# Mutating a nanobody against an LTXXQ motif family protein from Tepidimonas

Target sequence: MTTPFFATRRSQVRRATTAALLAGGLALAAAPALARTSVADESTPIAELMPLLIKHDAQLGLNDAQRQALEQFRKEAMPRRIALTKRIRDLRGELRLAILEGAPAARRDELRQQLVQAEQEHLQARERCVDFVRSTLSPEQFARVRQWYIDGIQ

Starting nanobody, numbered sequentially along the chain: QVKLQESGGGLVQPGESLTLSCAVSVRISGDYLRGWYRQAPGKQREMVASIFDSGKTFYLDSVKGRFTVSRDNTKNTVKLQMNSLKPEDTAIYYCNALLLIGGSWGPYWGQGTQVTVSS

In silico complex, binder last:
């Protein structure tokens, strides 16, 4: 009994974690198994929308003004997202080591507070991206993006 | 409650200039992006110009070189200088901003101001 239907789902999941599209972690809902290796993505309630826009480009019917706005936003936002994701990864590594080594409470508290702040910034960056996409798309286009997102976080 | 207030629209001749202004009338605790959208009758709303908190700006290709977006931090406003206006620039112009107000990120929208370029 060998039904290959699952192979199609796995390829979609595995490839969504590449950093080429989203600086904040390729992983996400689009890659449930692979996303589990990205602690930052597992700890946030919303994943990247840009992979969905690219995946469903033909179905969205973006006009030139919409494409231009989205591309320019991504160009400004992507380097900031990459730097923030790196900072979170580094802080998690530092805190992990400090905990395992029994570093002084003041040191661990400082790292913990910095990590919480960086993770809040990361969530807010994703929220702003969602808000920008909503502002740029028509209500009908955004409703489809929302539904594709919901369908994909199984 | 009105959070963004536009001004400066009107009726002008082709080739003339207008300056739109948008003031934030409430306290903000975060400021990421401010800009201008426009919507002509029967058309989709489109982003015309925007300015990030970093100072970087973006423009729709059809207005590049004619329009300039800028921020006046002293008055907590964003402005759109529109030069060499054309009939195709006729639209309702909306201020839009991604701001943190009362613990909630926008987007926030103004009510819109009419710009009409007649021939």
């Amino acid at each position: 009994m060998t039904t290959p239907f699952f192979a199609t789902r796995r390829s979609q999941v595995r490839r969504a974690t590449t950093a080429a599209l989203l600086a904040g972690g390729l992983a996400l809902a689009a890659a449930p198994a692979l996303a589990r290796t990205s602690v930052a993505d597992e700890s946030t309630p919303i994943a990247e929308l840009m992979p969905l826009l690219i995946k469903h480009d033909a179905q969205l019917g973006l006009n030139d003004a919409q494409r231009q706005a989205l591309e320019q936003f991504r160009k400004e936002a992507m380097p900031r997202r990459i730097a923030l994701t790196k900072r979170i990864r580094d802080l998690r590594g530092e805190l992990r080591l400090a905990i395992l080594e029994g570093a002084p409470a003041a040191r661990r508290d400082e790292l913990r507070q910095q990590l919480v702040q960086a993770e809040q910034e990361h969530l807010q960056a994703r929220e702003r991206c969602v808000d920008f996409v909503r502002s740029t798309l028509s209500p009908e286009q955004f409703a489809r993006v929302r539904q594709w997102y919901i369908d994909g976080i199984q | 409650q009105v959070k963004l207030q536009e001004s400066g629209g009107g009726l002008v001749q082709p080739g003339e200039s207008l300056t739109l202004s948008c003031a934030v009338s409430v306290r903000i605790s975060g400021d990421y992006l401010r800009g201008w959208y426009r919507q002509a009758p029967g058309k989709q709303r489109e982003m015309v110009a925007s300015i990030f908190d970093s100072g970087k700006t973006f423009y729709l290709d059809s207005v590049k070189g004619r329009f300039t977006v800028s921020r006046d931090n002293t008055k907590n406003t964003v402005k759109l200088q529109m030069n060499s206006l054309k009939p195709e620039d006729t639209a309702i112009y909306y201020c839009n901003a991604l701001l943190l107000i009362g613990g909630s990120w926008g987007p926030y929208w103004g009510q819109g101001t009419q710009v009409t370029v007649s021939s």

Every structure and binding outcome here comes from computation rather than experiment.

1. Problem: The starting nanobody is the first parent. In its CDR3, Trp105 lies against target Gln124 and Arg128, and Gly106 grazes target Asp131. How do threonine in place of Trp105 and valine in place of Gly106 look for predicted binding? Solution: Poor; predicted binding deteriorates sharply, and the parent stays. The variant cannot be placed reliably on the target. Losing the indole surface or the glycine's backbone freedom could be responsible.

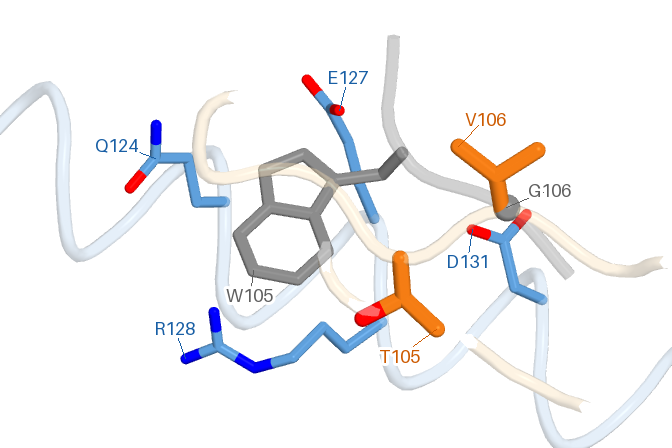
Threonine in place of Trp105 and valine in place of Gly106 near target Gln124, Arg128 and Asp131, with old side chains gray, new ones orange and target residues blue. Dashes in these pictures mark polar contacts in a single prediction; the text goes by what most predictions agree on, which may be fewer bonds.

2. Problem: Leu33 in CDR1 touches target Phe73 and Phe132, while Phe58 in CDR2 meets target Gln72 and Glu76. Do phenylalanine in place of Leu33 and tryptophan in place of Phe58 bring a predicted gain of affinity? Solution: Yes, computed affinity improves, and this variant becomes the parent. Phe33 rests on target Phe132, Trp58 covers target Gln68, Ala69 and Gln72, and binder Trp105 gains a hydrogen bond to target Gln124. The larger side chains may fit the helical surface better, though neither can take sole credit.

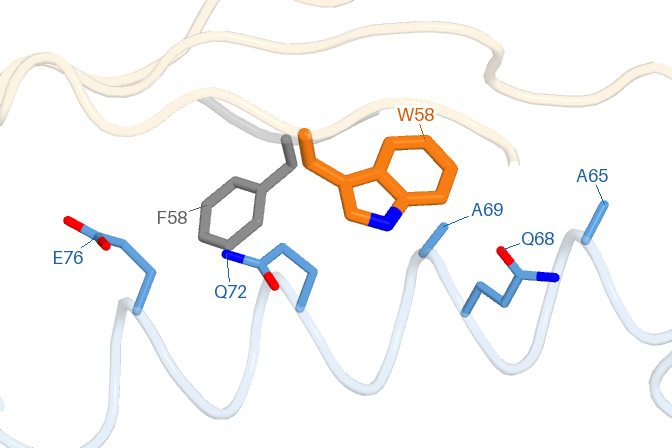
Tryptophan in place of Phe58, with target Gln68, Ala69, Gln72 and Glu76.

3. Problem: In CDR1, Ile28 makes no lasting target contact, while Tyr32 leans on target Phe73, Arg80 and Arg128. Imagine valine in place of Ile28 and glutamate in place of Tyr32. How would predicted affinity compare? Solution: Predicted affinity is higher, and both mutations pass into the new parent. Glu32 forms salt bridges with target Arg80, Arg81 and Arg128. A negative charge among these arginines is the likely benefit, since Val28 also lacks a steady contact.

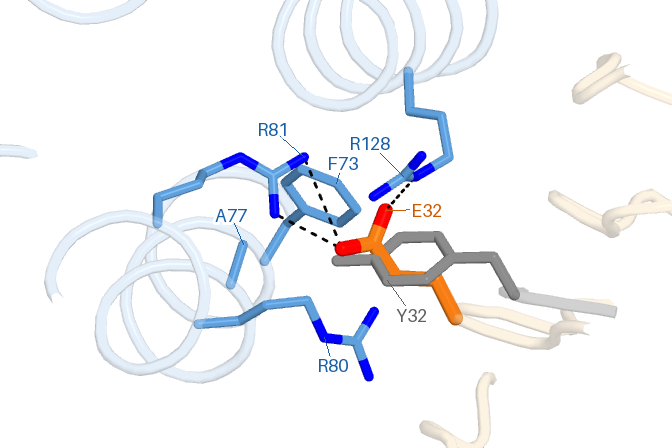
Glutamate in place of Tyr32, with target Phe73, Arg80, Arg81 and Arg128.

4. Problem: Glu32 pairs with the target's arginine cluster, and Trp58 covers target Gln68, Ala69 and Gln72. Is a variant with leucine in place of Glu32 and alanine in place of Trp58 expected to bind less well? Solution: Yes, far less well in the prediction, so the parent stays. Leu32 only brushes target Glu76, Ala58 reaches just target Gln68, and binder Asp53 loses its salt bridge to target Arg80. Lost charge pairing and lost surface probably both contribute.

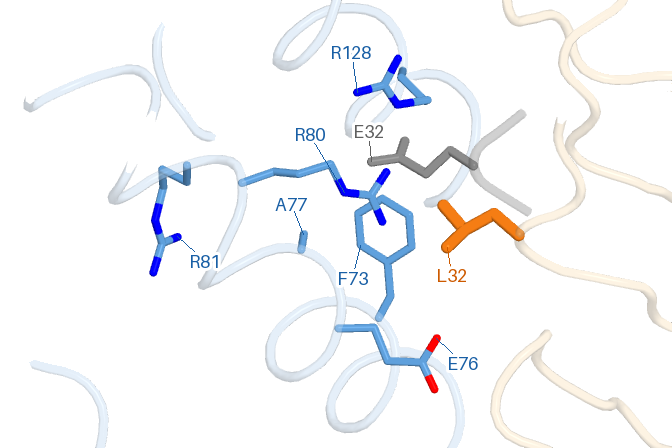
Leucine in place of Glu32, with target Glu76, Arg80, Arg81 and Arg128.

5. Problem: Trp58 lies along target Gln68, Ala69 and Gln72, and Leu98 in CDR3 contacts target Phe73 and Arg128. Predicted gain, loss or no change from leucine in place of Trp58 and arginine in place of Leu98? Solution: A large predicted loss, and neither is kept. Leu58 misses target Gln72. Arg98 touches target Phe132 and hydrogen-bonds to target Ser135 and the Asp131 backbone, but binder Glu32 loses target Arg81. The new bonds apparently cannot offset reduced packing or an added positive charge near the target's arginines.

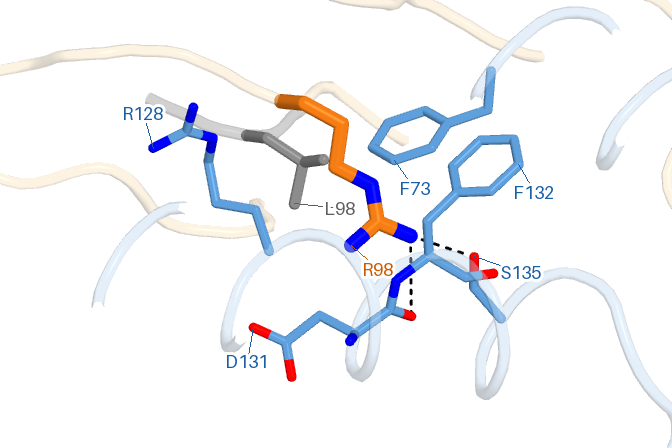
Arginine in place of Leu98, with target Phe73, Arg128, Asp131, Phe132 and Ser135.

6. Problem: In CDR2, Phe52 sits against target Gln72, Phe73 and Glu76, while Tyr59 has no stable contact. How do histidine in place of Phe52 and lysine in place of Tyr59 look for predicted binding? Solution: Poor; modelled binding falls steeply, and the parent stands. No dependable complex emerges. The smaller, more polar histidine may suit target Phe73 badly, although Lys59 could also matter.

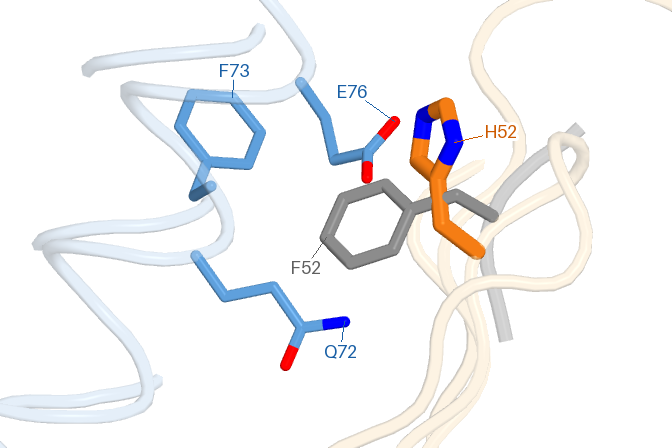
Histidine in place of Phe52, with target Gln72, Phe73 and Glu76.

7. Problem: Beside Phe52 and its patch around target Phe73, binder Asp53 forms a salt bridge with target Arg80. Do threonine in place of Phe52 and glutamate in place of Asp53 raise predicted affinity? Solution: No, they greatly reduce computed affinity and are dropped. The bound arrangement is uncertain. Glutamate preserves the charge, making the missing ring the likelier cause, but its extra length may add strain.

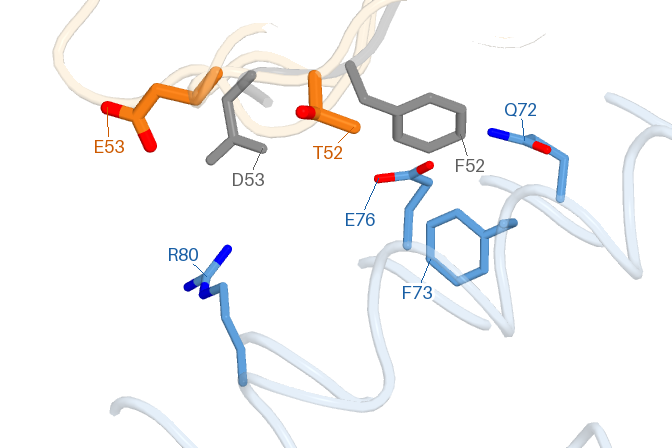
Threonine in place of Phe52 and glutamate in place of Asp53, with target Phe73, Glu76 and Arg80.

8. Problem: Glu32 engages target Arg80, Arg81 and Arg128, sharing Arg80 with binder Asp53. Imagine tyrosine in place of Glu32 and glutamate in place of Asp53. How would predicted affinity compare? Solution: Predicted affinity is lower, and the parent remains. Tyr32 rests on target Phe73 and Arg128, while Glu53 keeps the bridge to target Arg80. This points to the lost charge at position 32, in agreement with variant 3.

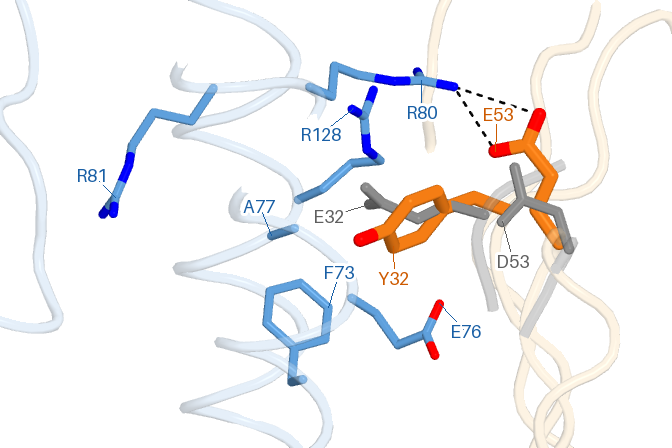
Tyrosine in place of Glu32 and glutamate in place of Asp53, with target Phe73, Arg80, Arg81 and Arg128.

9. Problem: Phe33 nestles against target Phe73 and Phe132, and Pro107 in CDR3 touches target Asp131. Is a variant with valine in place of Phe33 and tyrosine in place of Pro107 expected to bind less well? Solution: Yes, predicted binding is much weaker, and the parent is retained. No trustworthy structure shows why. Valine may be too short for the aromatic patch, or removing proline may loosen the loop.

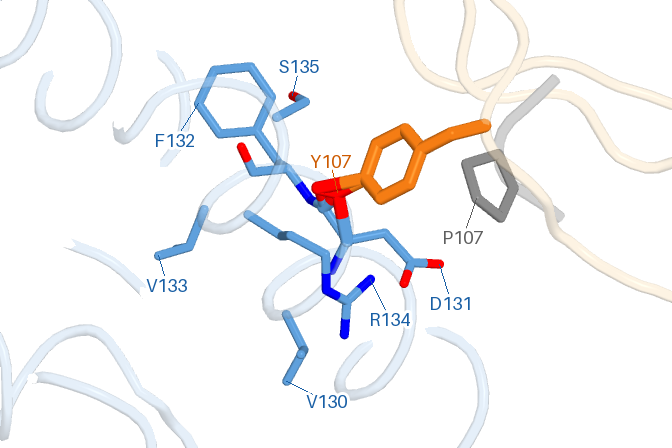
Tyrosine in place of Pro107, with target Asp131, Arg134 and Ser135.

10. Problem: Phe33 contacts target Phe73 and Phe132, and Asp53 pairs with target Arg80. Predicted gain, loss or no change from leucine in place of Phe33 and glutamate in place of Asp53? Solution: A large predicted loss, leaving the parent unchanged. The variant finds no convincing placement. Both Leu33 and Glu53 make target contacts in earlier designs, so the contacts do not explain a drop this large.

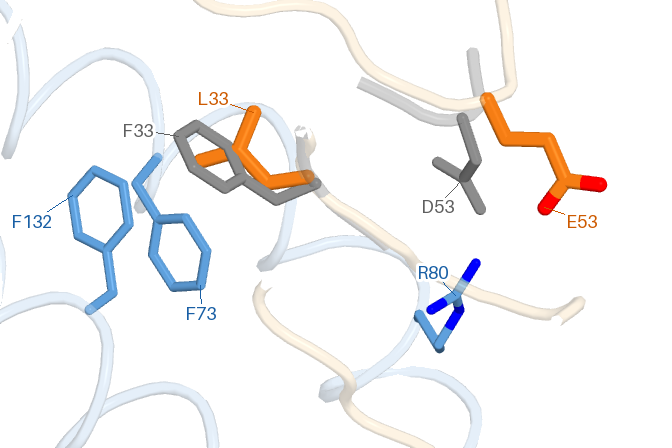
Leucine in place of Phe33 and glutamate in place of Asp53, laid onto the parent's pose beside target Phe73, Arg80 and Phe132.

11. Problem: Phe52 presses on target Gln72, Phe73 and Glu76, while Gly103 in CDR3 skims target Gln124. How do proline in place of Phe52 and alanine in place of Gly103 look for predicted binding? Solution: Poor; computed binding deteriorates greatly, and both are discarded. New contacts cannot be assigned with confidence. Proline removes the aromatic ring and restricts the backbone, which may distort CDR2; the alanine's share is unknown.

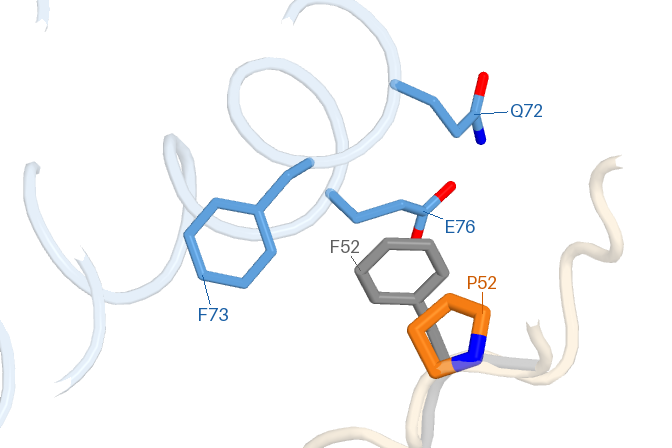
Proline in place of Phe52, laid onto the parent's pose beside target Gln72, Phe73 and Glu76.

12. Problem: Asp31 in CDR1 only grazes target Arg80, and Asn96 in CDR3 hardly reaches target Ser135. Do asparagine in place of Asp31 and methionine in place of Asn96 bring a predicted gain of affinity? Solution: No, predicted affinity is about the same, and the parent stays. Asn31 holds no contact, Met96 brushes target Phe132 and Ser135, and binder Tyr37 loses its hydrogen bond to target Thr136. Both positions seem peripheral enough to tolerate these mutations.

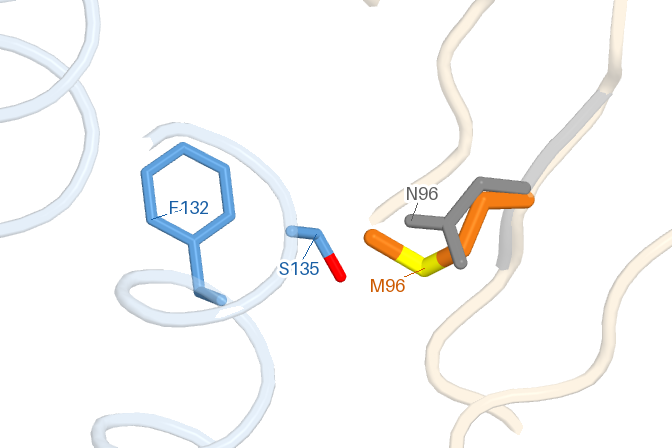
Methionine in place of Asn96, with target Phe132 and Ser135.

13. Problem: Phe52 meets target Gln72, Phe73 and Glu76, and Ser54 in CDR2 hydrogen-bonds to that same glutamate. Imagine tyrosine in place of both Phe52 and Ser54. How would predicted affinity compare? Solution: Predicted affinity is far lower, so the parent holds. The complex cannot be modelled reliably. There may be no room for an added hydroxyl at 52, or a bulky ring at 54 may disrupt the hydrogen bond.

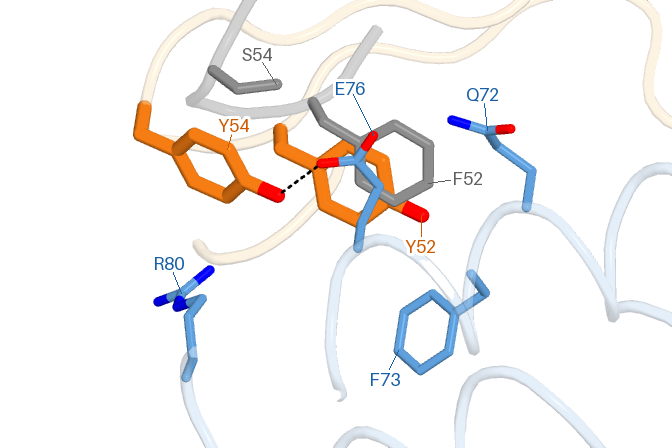
Tyrosine in place of both Phe52 and Ser54, with target Gln72, Phe73, Glu76 and Arg80.

14. Problem: Glu32 bridges to the target's arginines, and Trp58 spans target Gln68, Ala69 and Gln72. Is a variant with tyrosine in place of Glu32 and valine in place of Trp58 expected to bind less well? Solution: Yes, modelled binding weakens, and neither is adopted. Tyr32 touches only target Phe73, while Val58 meets target Ala65, Gln68 and Ala69. Several framework contacts rearrange, apparently without making up for the lost salt bridges and indole ring.

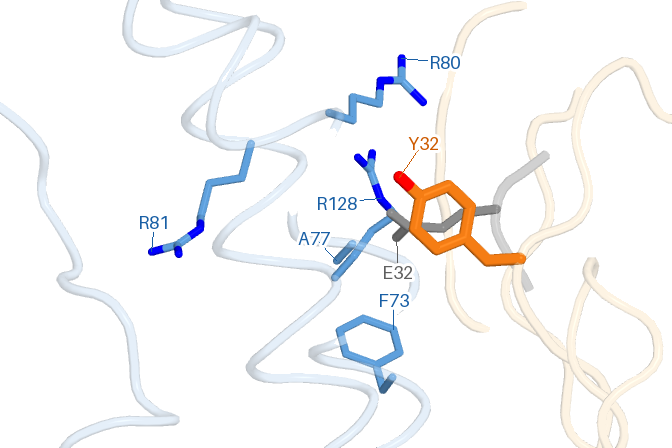
Tyrosine in place of Glu32, with target Phe73, Arg80, Arg81 and Arg128.

15. Problem: Asp31 lightly touches target Arg80, and Phe52 rests on target Gln72, Phe73 and Glu76. Predicted gain, loss or no change from proline in place of both Asp31 and Phe52? Solution: A large predicted loss, and the parent continues. As in variant 11, no reliable bound structure appears. The shared Pro52 is the natural suspect, though Pro31 could also bend CDR1.

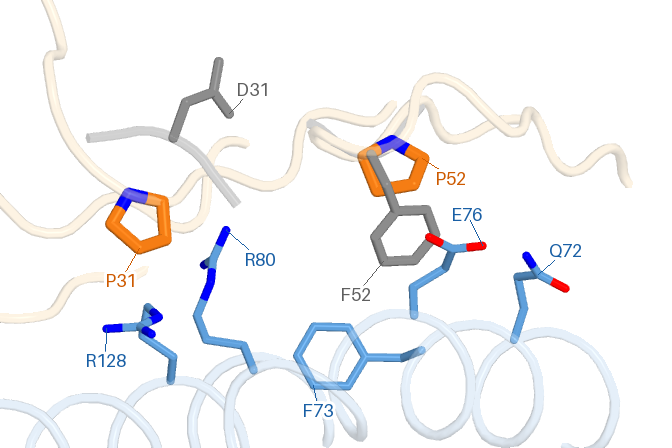
Proline in place of both Asp31 and Phe52, laid onto the parent's pose beside target Phe73, Glu76, Arg80 and Arg128.

16. Problem: Phe52 and its CDR2 neighbour Lys56 both contact target Glu76, with the ring also reaching target Gln72 and Phe73. How do leucine in place of Phe52 and threonine in place of Lys56 look for predicted binding? Solution: Poor; predicted binding drops heavily, and the parent is kept. The variant's placement is unresolved. Hydrophobicity without a flat ring may be insufficient at 52, and losing a positive charge near target Glu76 could also hurt.

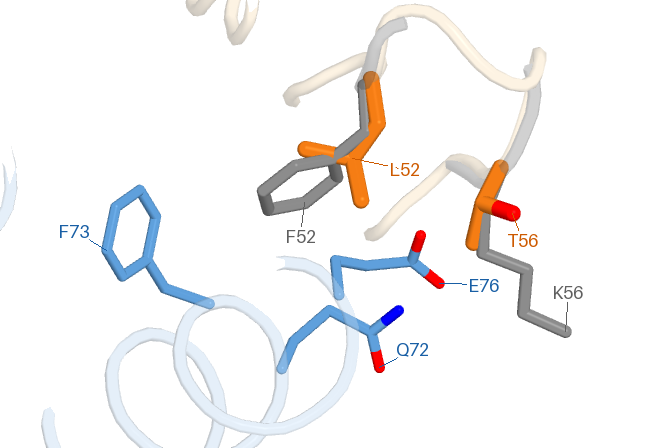
Leucine in place of Phe52 and threonine in place of Lys56, laid onto the parent's pose beside target Gln72, Phe73 and Glu76.

17. Problem: Asp31 skims target Arg80, while Glu32 pairs with target Arg80, Arg81 and Arg128. Do serine in place of Asp31 and threonine in place of Glu32 raise predicted affinity? Solution: No, computed affinity falls sharply, and the parent stays. Ser31 has no persistent contact, Thr32 offers just a hydrogen bond to target Arg128, and binder Asp53 loses target Arg80. Since variant 12 tolerates a neutral residue at 31, losing Glu32 probably matters most.

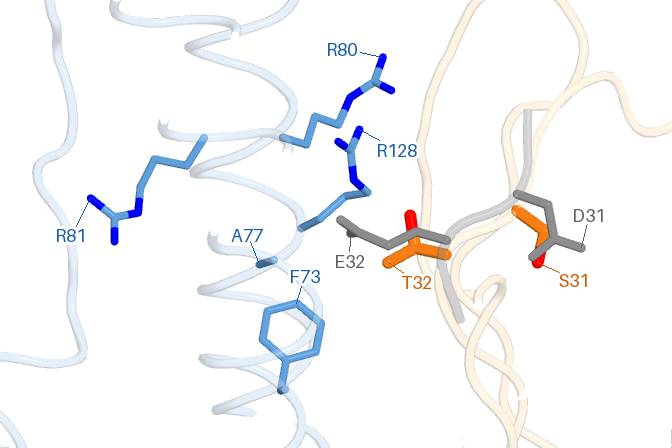
Serine in place of Asp31 and threonine in place of Glu32, with target Arg80, Arg81 and Arg128.

18. Problem: Ser54 hydrogen-bonds to target Glu76, and Trp105 lies against target Gln124 and Arg128. Imagine threonine in place of Ser54 and asparagine in place of Trp105. How would predicted affinity compare? Solution: Predicted affinity is higher, and this variant becomes the parent. Thr54 preserves the bond to target Glu76, while Asn105 hydrogen-bonds to target Glu127, Arg128 and the Gln124 backbone. Binder Trp58 adds contact with target Ala65, and binder Leu98 with target Phe132. An amide that both donates and accepts hydrogen bonds plausibly suits this polar patch, though Thr54 may contribute too.

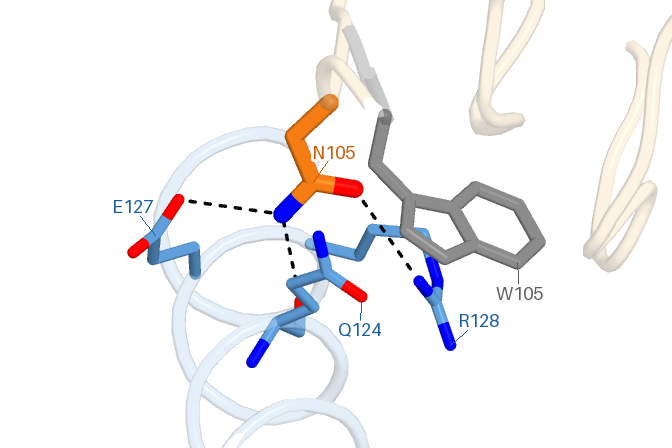
Asparagine in place of Trp105, with target Gln124, Glu127 and Arg128.

Variant 18 is the best design overall and is predicted to bind far better than the starting nanobody, with a confidently modelled interface. It carries Val28, Glu32, Phe33, Thr54, Trp58 and Asn105.

Final sequence: QVKLQESGGGLVQPGESLTLSCAVSVRVSGDEFRGWYRQAPGKQREMVASIFDTGKTWYLDSVKGRFTVSRDNTKNTVKLQMNSLKPEDTAIYYCNALLLIGGSNGPYWGQGTQVTVSS

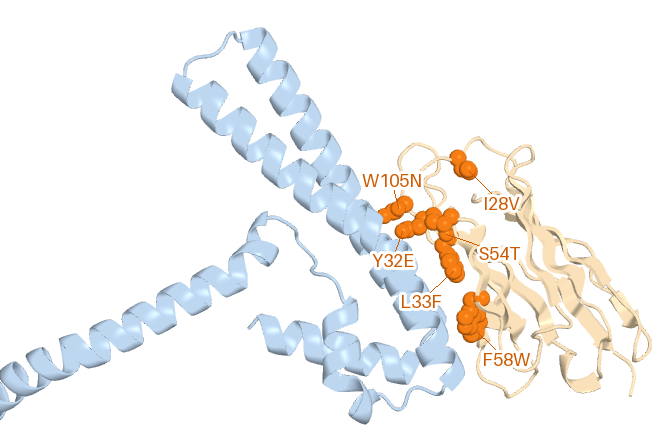
The whole final complex, with the target pale blue, the binder pale orange and side chains that differ from the start as orange spheres.

Because the mutations come in pairs, what this target wants at each position is an inference. The predictions favor acidic binder residues facing the target's arginines: glutamate at 32 for Arg80, Arg81 and Arg128, and aspartate at 53 for Arg80. Around target Phe73 and Phe132 they favor hydrophobic packing from binder Phe33, Phe52 and Leu98, with a broad tryptophan at 58 along the target helix from Ala65 to Gln72. Compact hydrogen-bonding side chains suit the polar edges: serine or threonine at 54 for target Glu76, and asparagine at 105 for target Gln124, Glu127 and Arg128.

The predictions argue against neutral residues at binder position 32, smaller side chains at 33 or 58, and replacing Phe52, since every variant lacking it fares far worse. Arginine at 98, tyrosine at 54 or 107, and threonine at 105 with valine at 106 also warrant caution, as each appears only in a variant with much weaker predicted binding.